# Nanobody mutations at the surface of a single-stranded DNA-binding protein

The target was a single-stranded DNA-binding protein from Acidimicrobiaceae.

Target sequence: MRSNTTTTMTAAMAASRQSRGESVNQVTLIGRLISSPDLRETPSGKHVTTVRIAVQAGYHSGFFDVVLWGQAAEFATRYLTKGRLVYVAGRLNSRQWHATDASTRRTVEIVANRLQALSRKSAPAAPAA

Starting nanobody, numbered sequentially rather than by an antibody scheme: QVQLVESGGGLVQAGGTLKLSCAASGSTPSIYIMAWYRQAPGKQRELVASIYRRGGADYADSVKGRFTISKDNAENTLYLRMNSLKPEDTAVYYCKAIQLRKDGVDKYWGQGTQVTVSS

Co-folded model of the target and the binder:
């Protein structure tokens, strides 16, 4: 393992000192749904669906879970099916939750603020973010 | 447009079992979510369990492992099998359905069925 203690510490200190203000958390992807959406409702009555998209990354595909809320969830459930090409804009969300066996689990998901179907000209317009 | 009628409630001793039914009638093909809620006296209505169009289910923590939600699509009937009942499960149980139509979202509630668990 090569030593980079001095350089790494200096860069980390400079970044920490100068970037203590705002964060940036933005994700934009185009990919294909690998499953049809299934609408869910939270205990508080909010509509949600999670879809998984395949995104081509060089030779390999990446798979990402995308969470849609409200009208976006309803739109996706009404109009989208497995195989549709979609544009997604949103943010990463790191979630922590407790499984039935009392274990703590962590997942990373994309929370979309914009979803747009790209595979058909006559498809309904995606809900605005 | 959708009518929901619950049945199967009653008085049962702690540790007992009940099976609730909710018959759905009317324009049912666009129902995407069905759920059971309950309301104990003096408390807010709370979600007990949900079942989704593609067969997944979610449960409140207080009933996991004891209650099972299921649906018979041929009969348009939602079920809740309640095992190991406790006095704190005493409540009016309501069926809920979410219909996702091309032009809107409709929510339907049944009238409720009383479940009473004696200690």
């Amino acid at each position: 393992m090569r030593s980079n203690t001095t350089t790494t510490m200096t860069a980390a200190m400079a970044a920490s000192r100068q970037s203590r203000g705002e964060s940036v958390n933005q994700v934009t992807l185009i990919g294909r749904l690998i499953s049809s959406p299934d609408l869910r409702e939270t205990p508080s009555g909010k509509h949600v669906t999670t879809v998984r998209i395949a995104v081509q990354a060089g030779y390999h595909s990446g798979f990402f879970d995308v969470v849609l809320w409200g009208q976006a969830a309803e739109f996706a459930t009404r109009y989208l099916t497995k195989g549709r090409l979609v544009y997604v804009a949103g943010r990463l969300n790191s979630r922590q939750w407790h499984a039935t066996d009392a274990s703590t689990r962590r997942t990373v998901e994309i929370v979309a603020n914009r979803l747009q179907a790209l595979s058909r000209k006559s498809a309904p317009a995606a809900p605005a973010a | 447009q959708v009518q929901l009628v619950e049945s199967g409630g009653g008085l049962v001793q702690a540790g007992g079992t009940l099976k609730l039914s909710c018959a759905a009638s009317g324009s049912t093909p666009s129902i995407y979510i069905m759920a059971w809620y309950r309301q104990a006296p003096g408390k807010q209505r709370e979600l007990v369990a949900s079942i989704y169009r593609r067969g997944g289910a979610d449960y409140a923590d207080s009933v996991k492992g004891r209650f099972t939600i299921s649906k018979d699509n041929a009969e348009n009937t939602l079920y809740l099998r309640m095992n190991s009942l406790k006095p704190e499960d005493t409540a009016v149980y309501y069926c809920k359905a979410i219909q996702l139509r091309k032009d809107g979202v409709d929510k339907y509630w049944g009238q409720g069925t009383q479940v009473t668990v004696s200690s």

All structures and changes in binding described here were predicted by computer, and none was measured in a laboratory.

## CDR3, target E41 and the target helix

The first candidate combined G104E and K107Y in the binder's CDR3, and it ranked far worse than its parent, the starting design. The backbone of G104 had formed a hydrogen bond to target R78, and K107 a salt bridge with target E41. The mutant could not be placed reliably on the target. Losing a complementary charge or the flexibility of glycine could each have been costly, but the two effects were not separated.

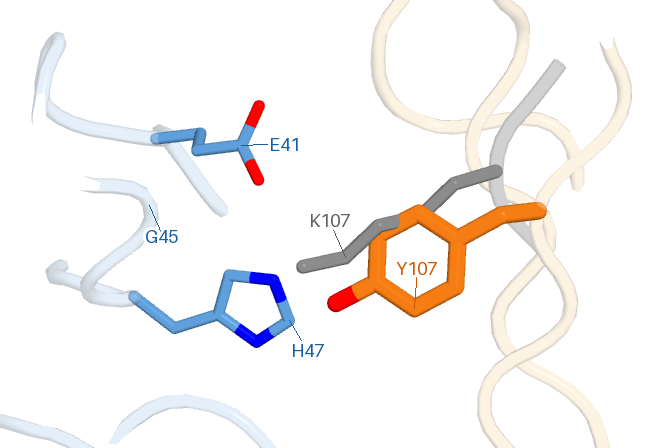
K107Y near target E41, G45 and H47, with the old side chain gray, the new one orange and target residues blue. Each close-up shows one of several predicted models, with close polar atoms joined by dashes; the text goes by what most predictions agree on, which may be fewer bonds.

D103G, also in CDR3, was predicted to be beneficial. Neither the aspartate nor the glycine made a consistent contact with the target, and binder L100 and R101 lost their respective packing and backbone hydrogen bond with target R78. The contacts therefore did not explain the gain, although glycine may have eased the turn of the loop. This candidate became the parent.

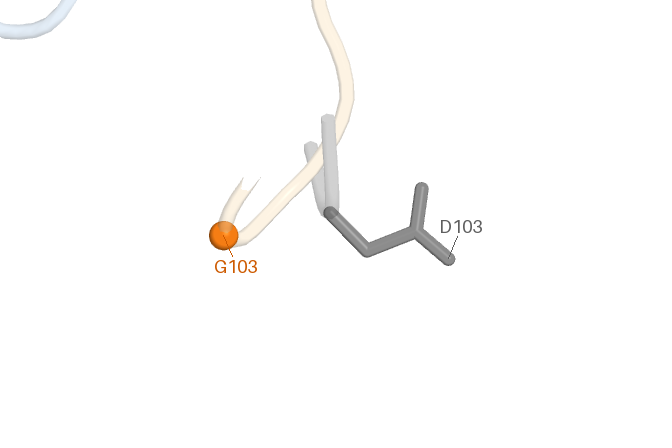
D103G, with no target residue close enough to be drawn.

The CDR3 pair L100H and K102W gave a far poorer predicted binder. L100 had rested against target L39 and the helix residues E74 and T77, whereas K102 had only grazed target R78 and Y79. No dependable binding geometry emerged for the mutant. Replacing a well-packed leucine with a polar ring was a plausible cause, but the bulky tryptophan could also have contributed.

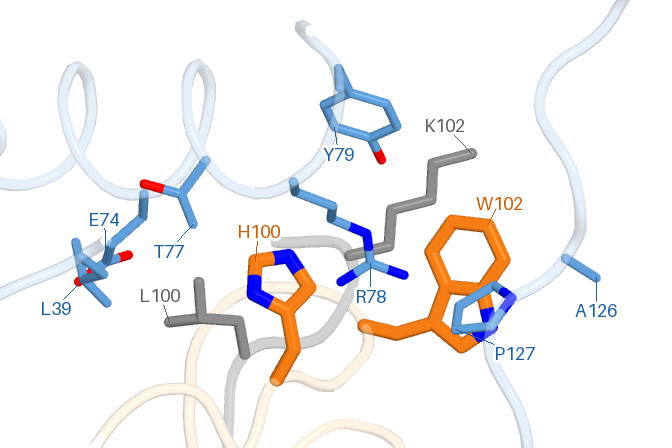
L100H and K102W with target residues including L39, E74, T77, R78 and Y79.

## CDR1 and CDR2 along the target strand

With I33A in CDR1 and Y52H in CDR2, the next candidate came out far behind in the prediction. In the parent, I33 lay across target L39, R40 and E41, where a loop ran into a strand, and Y52 leaned on R40. The mutant's placement was too uncertain for new contacts to be assigned. Alanine would cover much less of this segment than isoleucine, though the loss could not be attributed to either mutation alone.

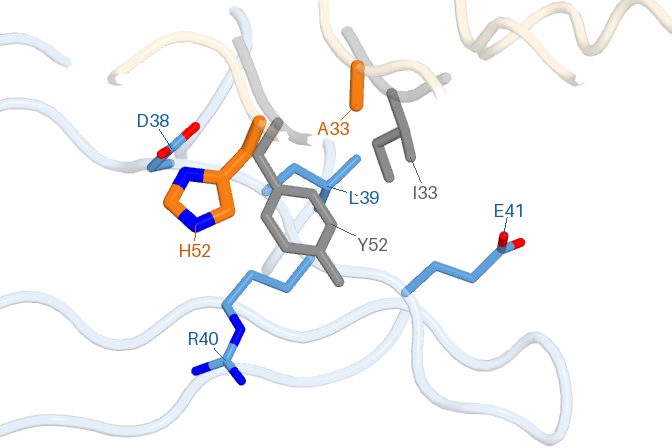
I33A and Y52H beside target D38, L39, R40 and E41.

The predicted effect of Y52W alone was negative. The larger ring kept the tyrosine's contact with target R40 and also reached target D38, but the salt bridge between binder D58 and R40 disappeared. The extra bulk may have disturbed a charge pair worth more than the added packing. The parent remained the D103G design.

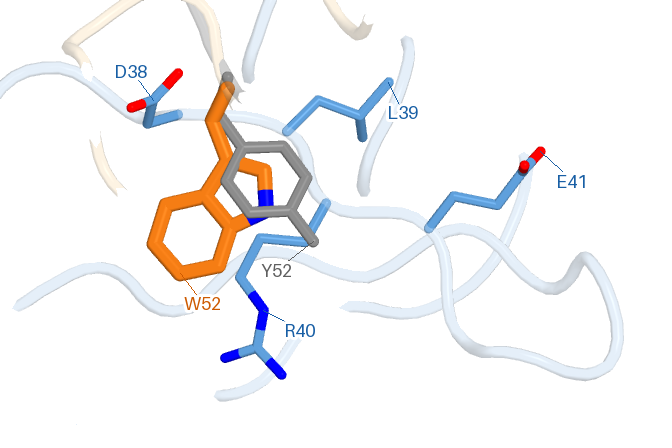
Y52W beside target D38, L39, R40 and E41.

## The rim around target R78

R101L, in CDR3, ranked worse than the parent. Both arginine and leucine made only glancing contact with target R78, and binder L100 regained its packing against that residue. These contacts offered no clear reason for the decline. A greasy side chain may simply have been less suitable than a charged one at the edge of the interface.

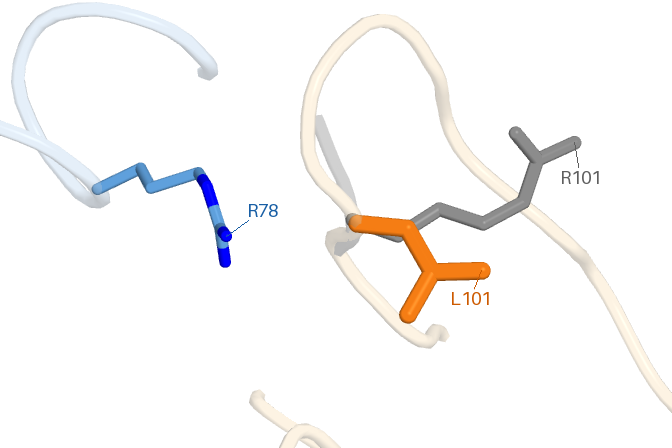
R101L near target R78.

R101W, at the same position, was predicted to be deleterious as well. Tryptophan merely brushed target R78, as arginine had, so its broad ring added no substantial packing. Taken together, the two replacements suggested that this position favored a polar side chain over a hydrophobic one, and R101 was retained.

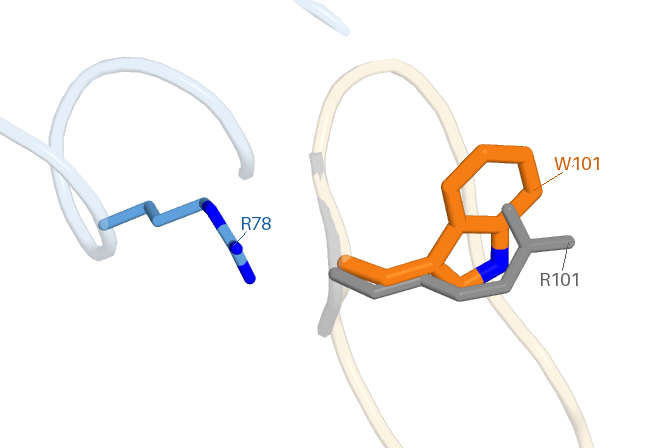
R101W near target R78.

In CDR1, S30G was predicted to be neutral. Neither residue engaged the target consistently, so removing the hydroxyl sacrificed no lasting contact. The backbone hydrogen bond from binder R101 to target R78 returned without improving the ranking, which suggested that this bond mattered little. The mutation was not carried forward.

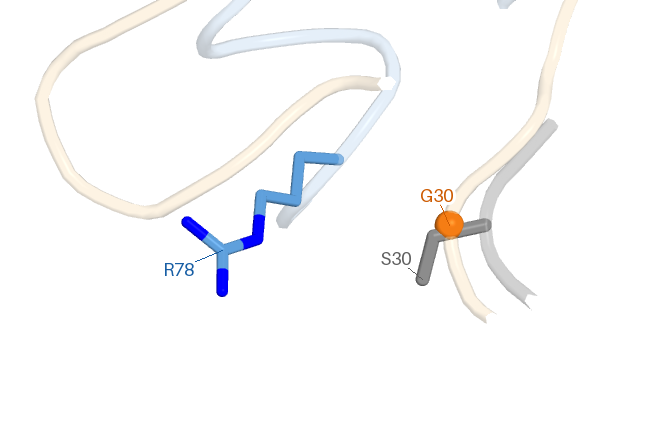
S30G with target R78.

## The surface around target D38, R40 and H47

The CDR2 mutation Y52S produced a better predicted binder. The tyrosine's packing against target R40 gave way to a hydrogen bond from serine to target D38. Elsewhere, binder R53 lost a backbone hydrogen bond to D38, and binder I98 shifted its contact from target E41 to H47. A short hydroxyl side chain can donate a hydrogen bond to a carboxylate while taking up little room. Since tryptophan had ranked below tyrosine and serine above it, the site appeared to prefer a small polar residue. The new parent carried Y52S and D103G.

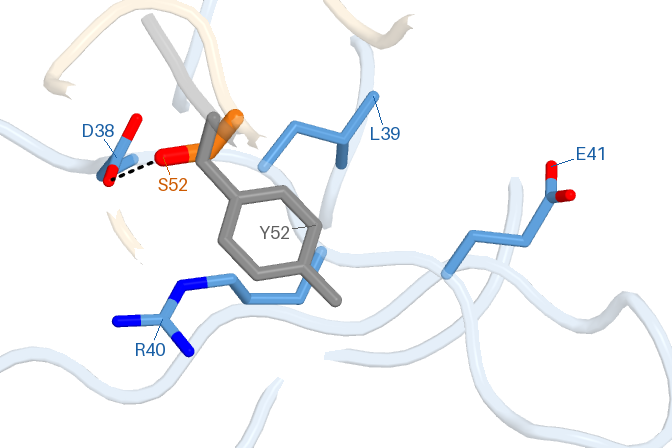
Y52S beside target D38, L39, R40 and E41.

Two conservative CDR3 mutations, I98L and K102R, left the ranking about where it was. Leucine sat against target H47 as isoleucine had, and arginine kept the lysine's marginal contact with target R78 and Y79. Binder A57 gained a backbone hydrogen bond to target R40, with no evident benefit. Similar chemistry seemed to give a similar interface, and the parent was kept.

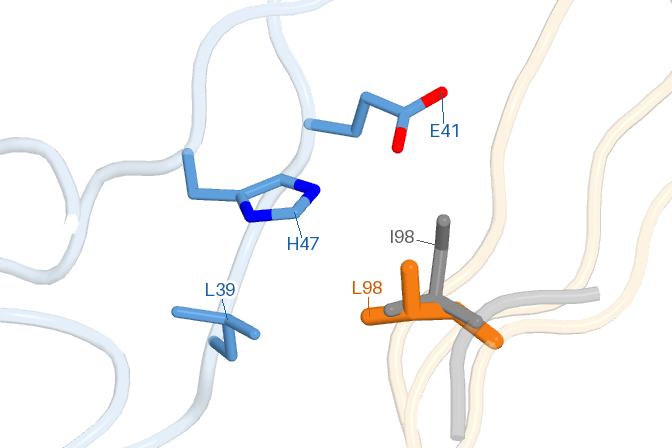
I98L among target L39, E41 and H47.

Combining A57W in CDR2 with V105D in CDR3 had a strongly negative predicted effect. Position 57 went from slight contact with target R40 to a backbone hydrogen bond with it. At position 105, a valine that had rested against target E74 became an aspartate, bringing two negative charges close together. Repulsion was the likelier explanation, although a cost from the tryptophan could not be excluded.

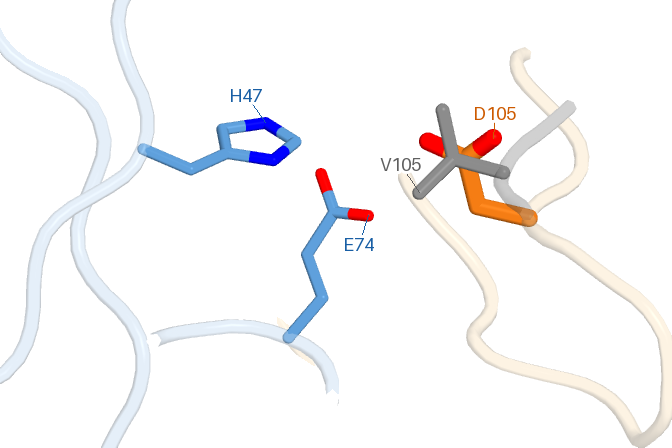
V105D near target H47 and E74.

R54L, in CDR2, came out about level with the parent in the prediction. Leucine preserved both the backbone hydrogen bond to target D38 and the packing against it. An arginine beside an aspartate might be assumed to contribute through its charge, but here the main chain and the nonpolar part of the side chain appeared sufficient. R54 stayed in the parent.

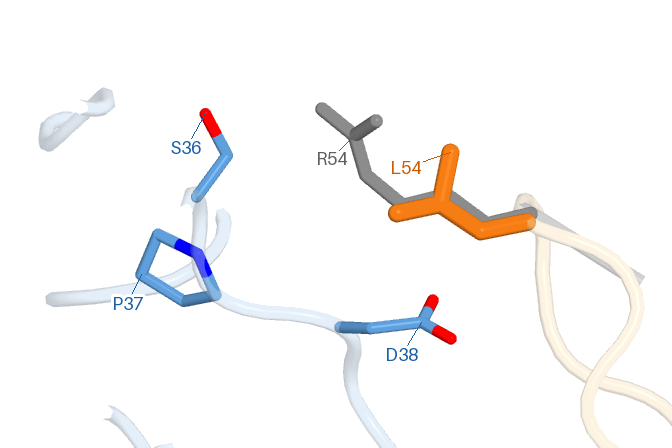
R54L beside target S36, P37 and D38.

The CDR3 mutation I98E gave a poorer predicted binder. Glutamate replaced the isoleucine's packing against target H47 with a hydrogen bond, and binder R54 gained contact with target S36. However, the new carboxylate lay close to that of target E41. Repulsion between them, perhaps together with the cost of removing water from a charged group, probably outweighed the hydrogen bond.

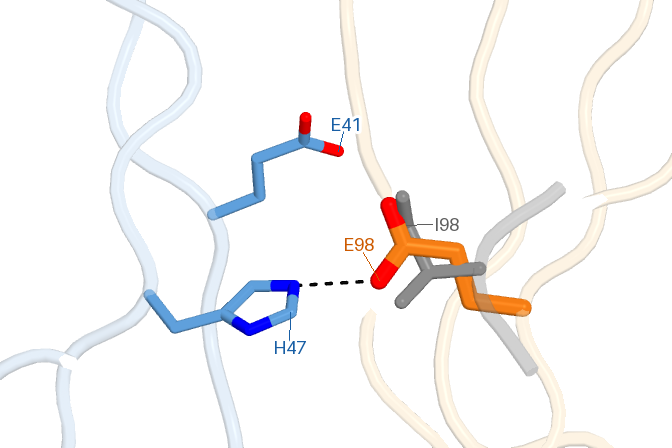
I98E near target E41 and H47.

## The target helix and the neighboring loop and strand

L100E, further along CDR3, made no appreciable difference to predicted binding. In this parent, leucine contacted target L39, E74 and T77 and formed a backbone hydrogen bond to target R78. Glutamate instead lay along R78 and made a salt bridge with it, while binder Y32 gained packing against target L39 and binder R54 against target S36. The new interactions apparently compensated for the old. Unlike the acids at positions 98 and 105, this one found a positive partner, but it was not adopted.

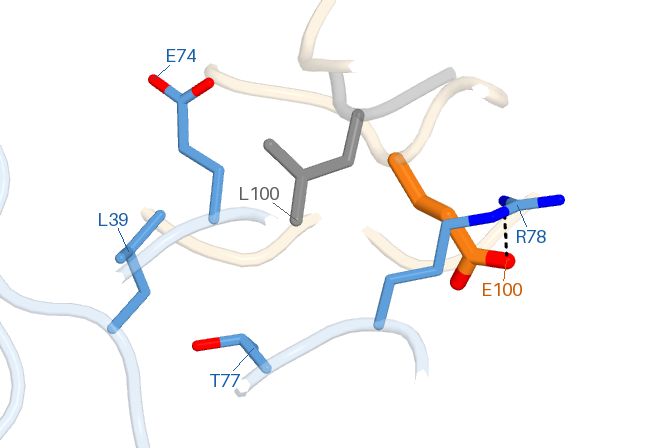
L100E with target L39, E74, T77 and R78.

The candidate with G56S in CDR2 and I98L in CDR3 came out ahead in the prediction. Glycine had only skimmed target D38 and R40, whereas serine settled against R40, and leucine maintained the contact with target H47. In addition, binder framework residue L47 reached target E41, and binder R54 formed a hydrogen bond to the backbone of target S36. The earlier neutral result for I98L with K102R hinted that G56S mattered more, but neither was tested alone. Both passed into the new parent.

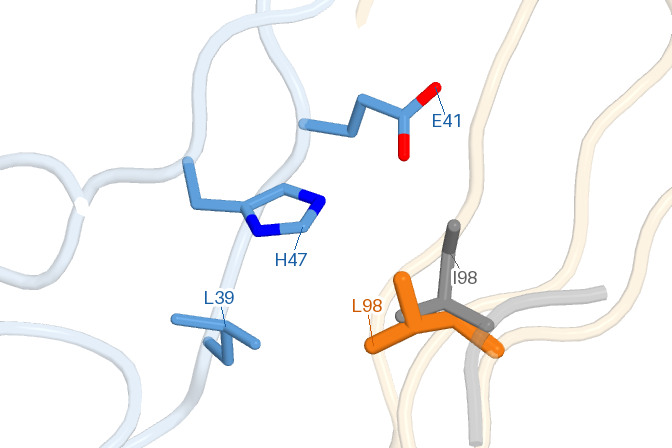
I98L among target L39, E41 and H47.

R53S, in CDR2, ranked worse than this parent. Arginine had made little contact with target D38, and serine formed a hydrogen bond to it, but binder L47 lost its contact with target E41. Removing a positive charge near the acidic D38 may have been unfavorable, although the contacts did not settle the cause. A serine bonded to D38 was evidently not useful at every position.

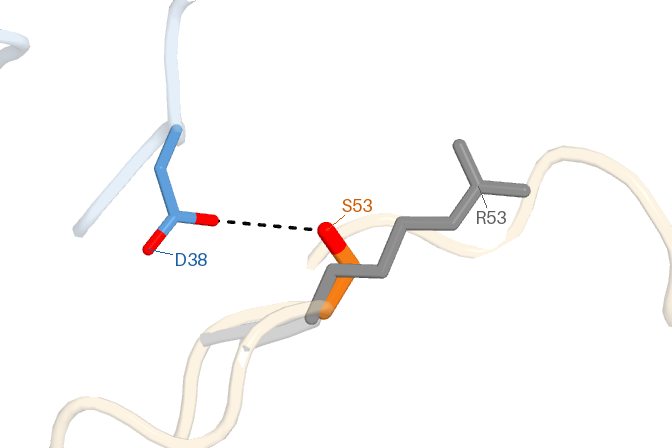
R53S near target D38.

In CDR1, I33F was predicted to be strongly deleterious. Phenylalanine still touched target R40 and E41 but no longer reached L39. The losses also spread: binder Y32 parted from target T77, binder L47 from target E41, and binder S50 lost its hydrogen bond to the E41 backbone. The rigid ring probably fitted poorly in the space that isoleucine had filled, holding the surrounding surfaces apart.

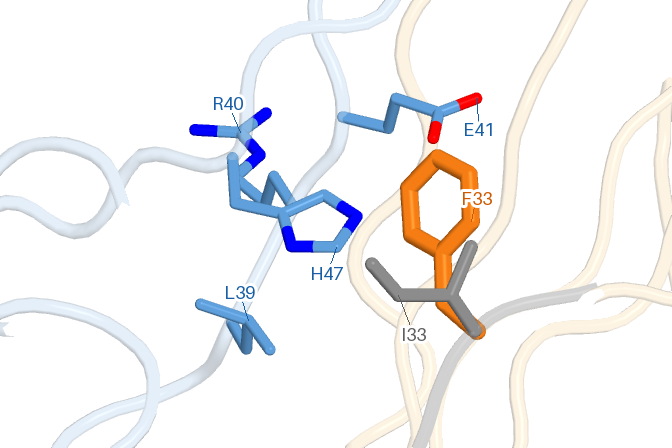
I33F among target L39, R40, E41 and H47.

The predicted effect of V105S, in CDR3, was neutral. Serine exchanged the valine's packing against target E74 for a hydrogen bond, while binder L47 again lost contact with target E41, suggesting that this contact alone was not decisive. Position 105 seemed to accept a small uncharged residue, whether polar or nonpolar. The parent was unchanged.

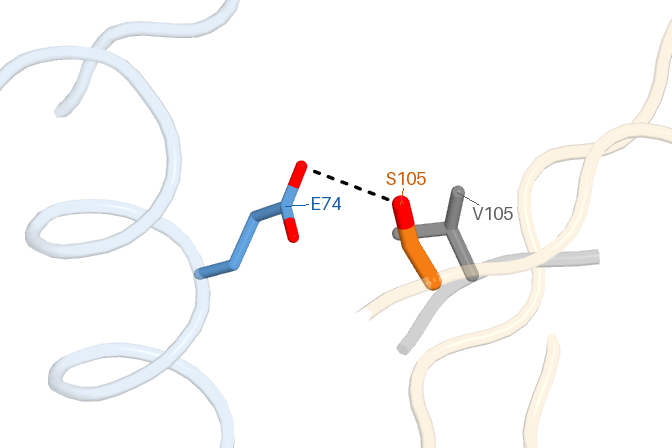
V105S near target E74.

## The interface as a whole

The best design carried Y52S, G56S, I98L and D103G. It ranked far better than the starting nanobody, and its interface was predicted with confidence.

Final sequence: QVQLVESGGGLVQAGGTLKLSCAASGSTPSIYIMAWYRQAPGKQRELVASISRRGSADYADSVKGRFTISKDNAENTLYLRMNSLKPEDTAVYYCKALQLRKGGVDKYWGQGTQVTVSS

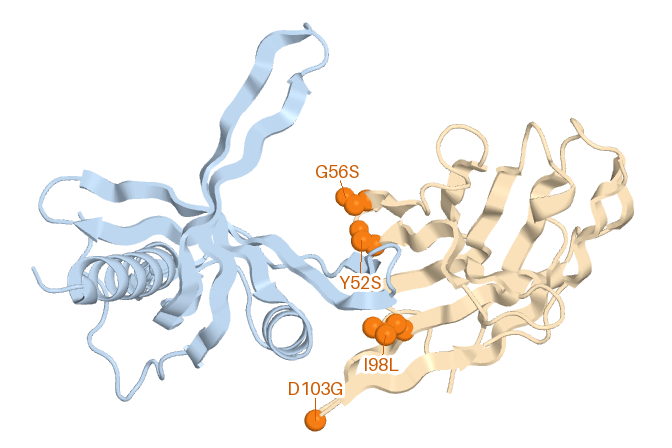
The final complex, with the target pale blue, the binder pale orange and the side chains that differ from the start shown as orange spheres.

The predictions favored a binder that met the charged stretch from target D38 to E41 with complementary polar groups. Target D38 took hydrogen bonds from binder S52 and the backbone of R54. Target R40 paired with binder D58 and lay against S56. Target E41 formed a salt bridge with binder K96 and a hydrogen bond with Y37, while its backbone bonded to binder S50.

Around these groups, the favored packing was mostly aliphatic: binder I33 across target L39 to E41, L47 against E41 and P43, and L98 against H47. Binder Y32, L100 and V105 covered the target helix, where polar replacements were tolerated when they found a partner, as glutamate at position 100 did with R78 and serine at position 105 with E74. At the rim, the predictions preferred glycine at binder position 103 and arginine at 53 and 101, for reasons the contacts left unclear.

The predictions argued against phenylalanine at binder position 33, large rings at 52 and hydrophobic residues at 101. They also disfavored an acid at position 98, near target E41, and probably at 105, near target E74. Overall, they favored side chains of modest size along the target's loop and strand, with negative charge directed toward its arginines and away from its glutamates.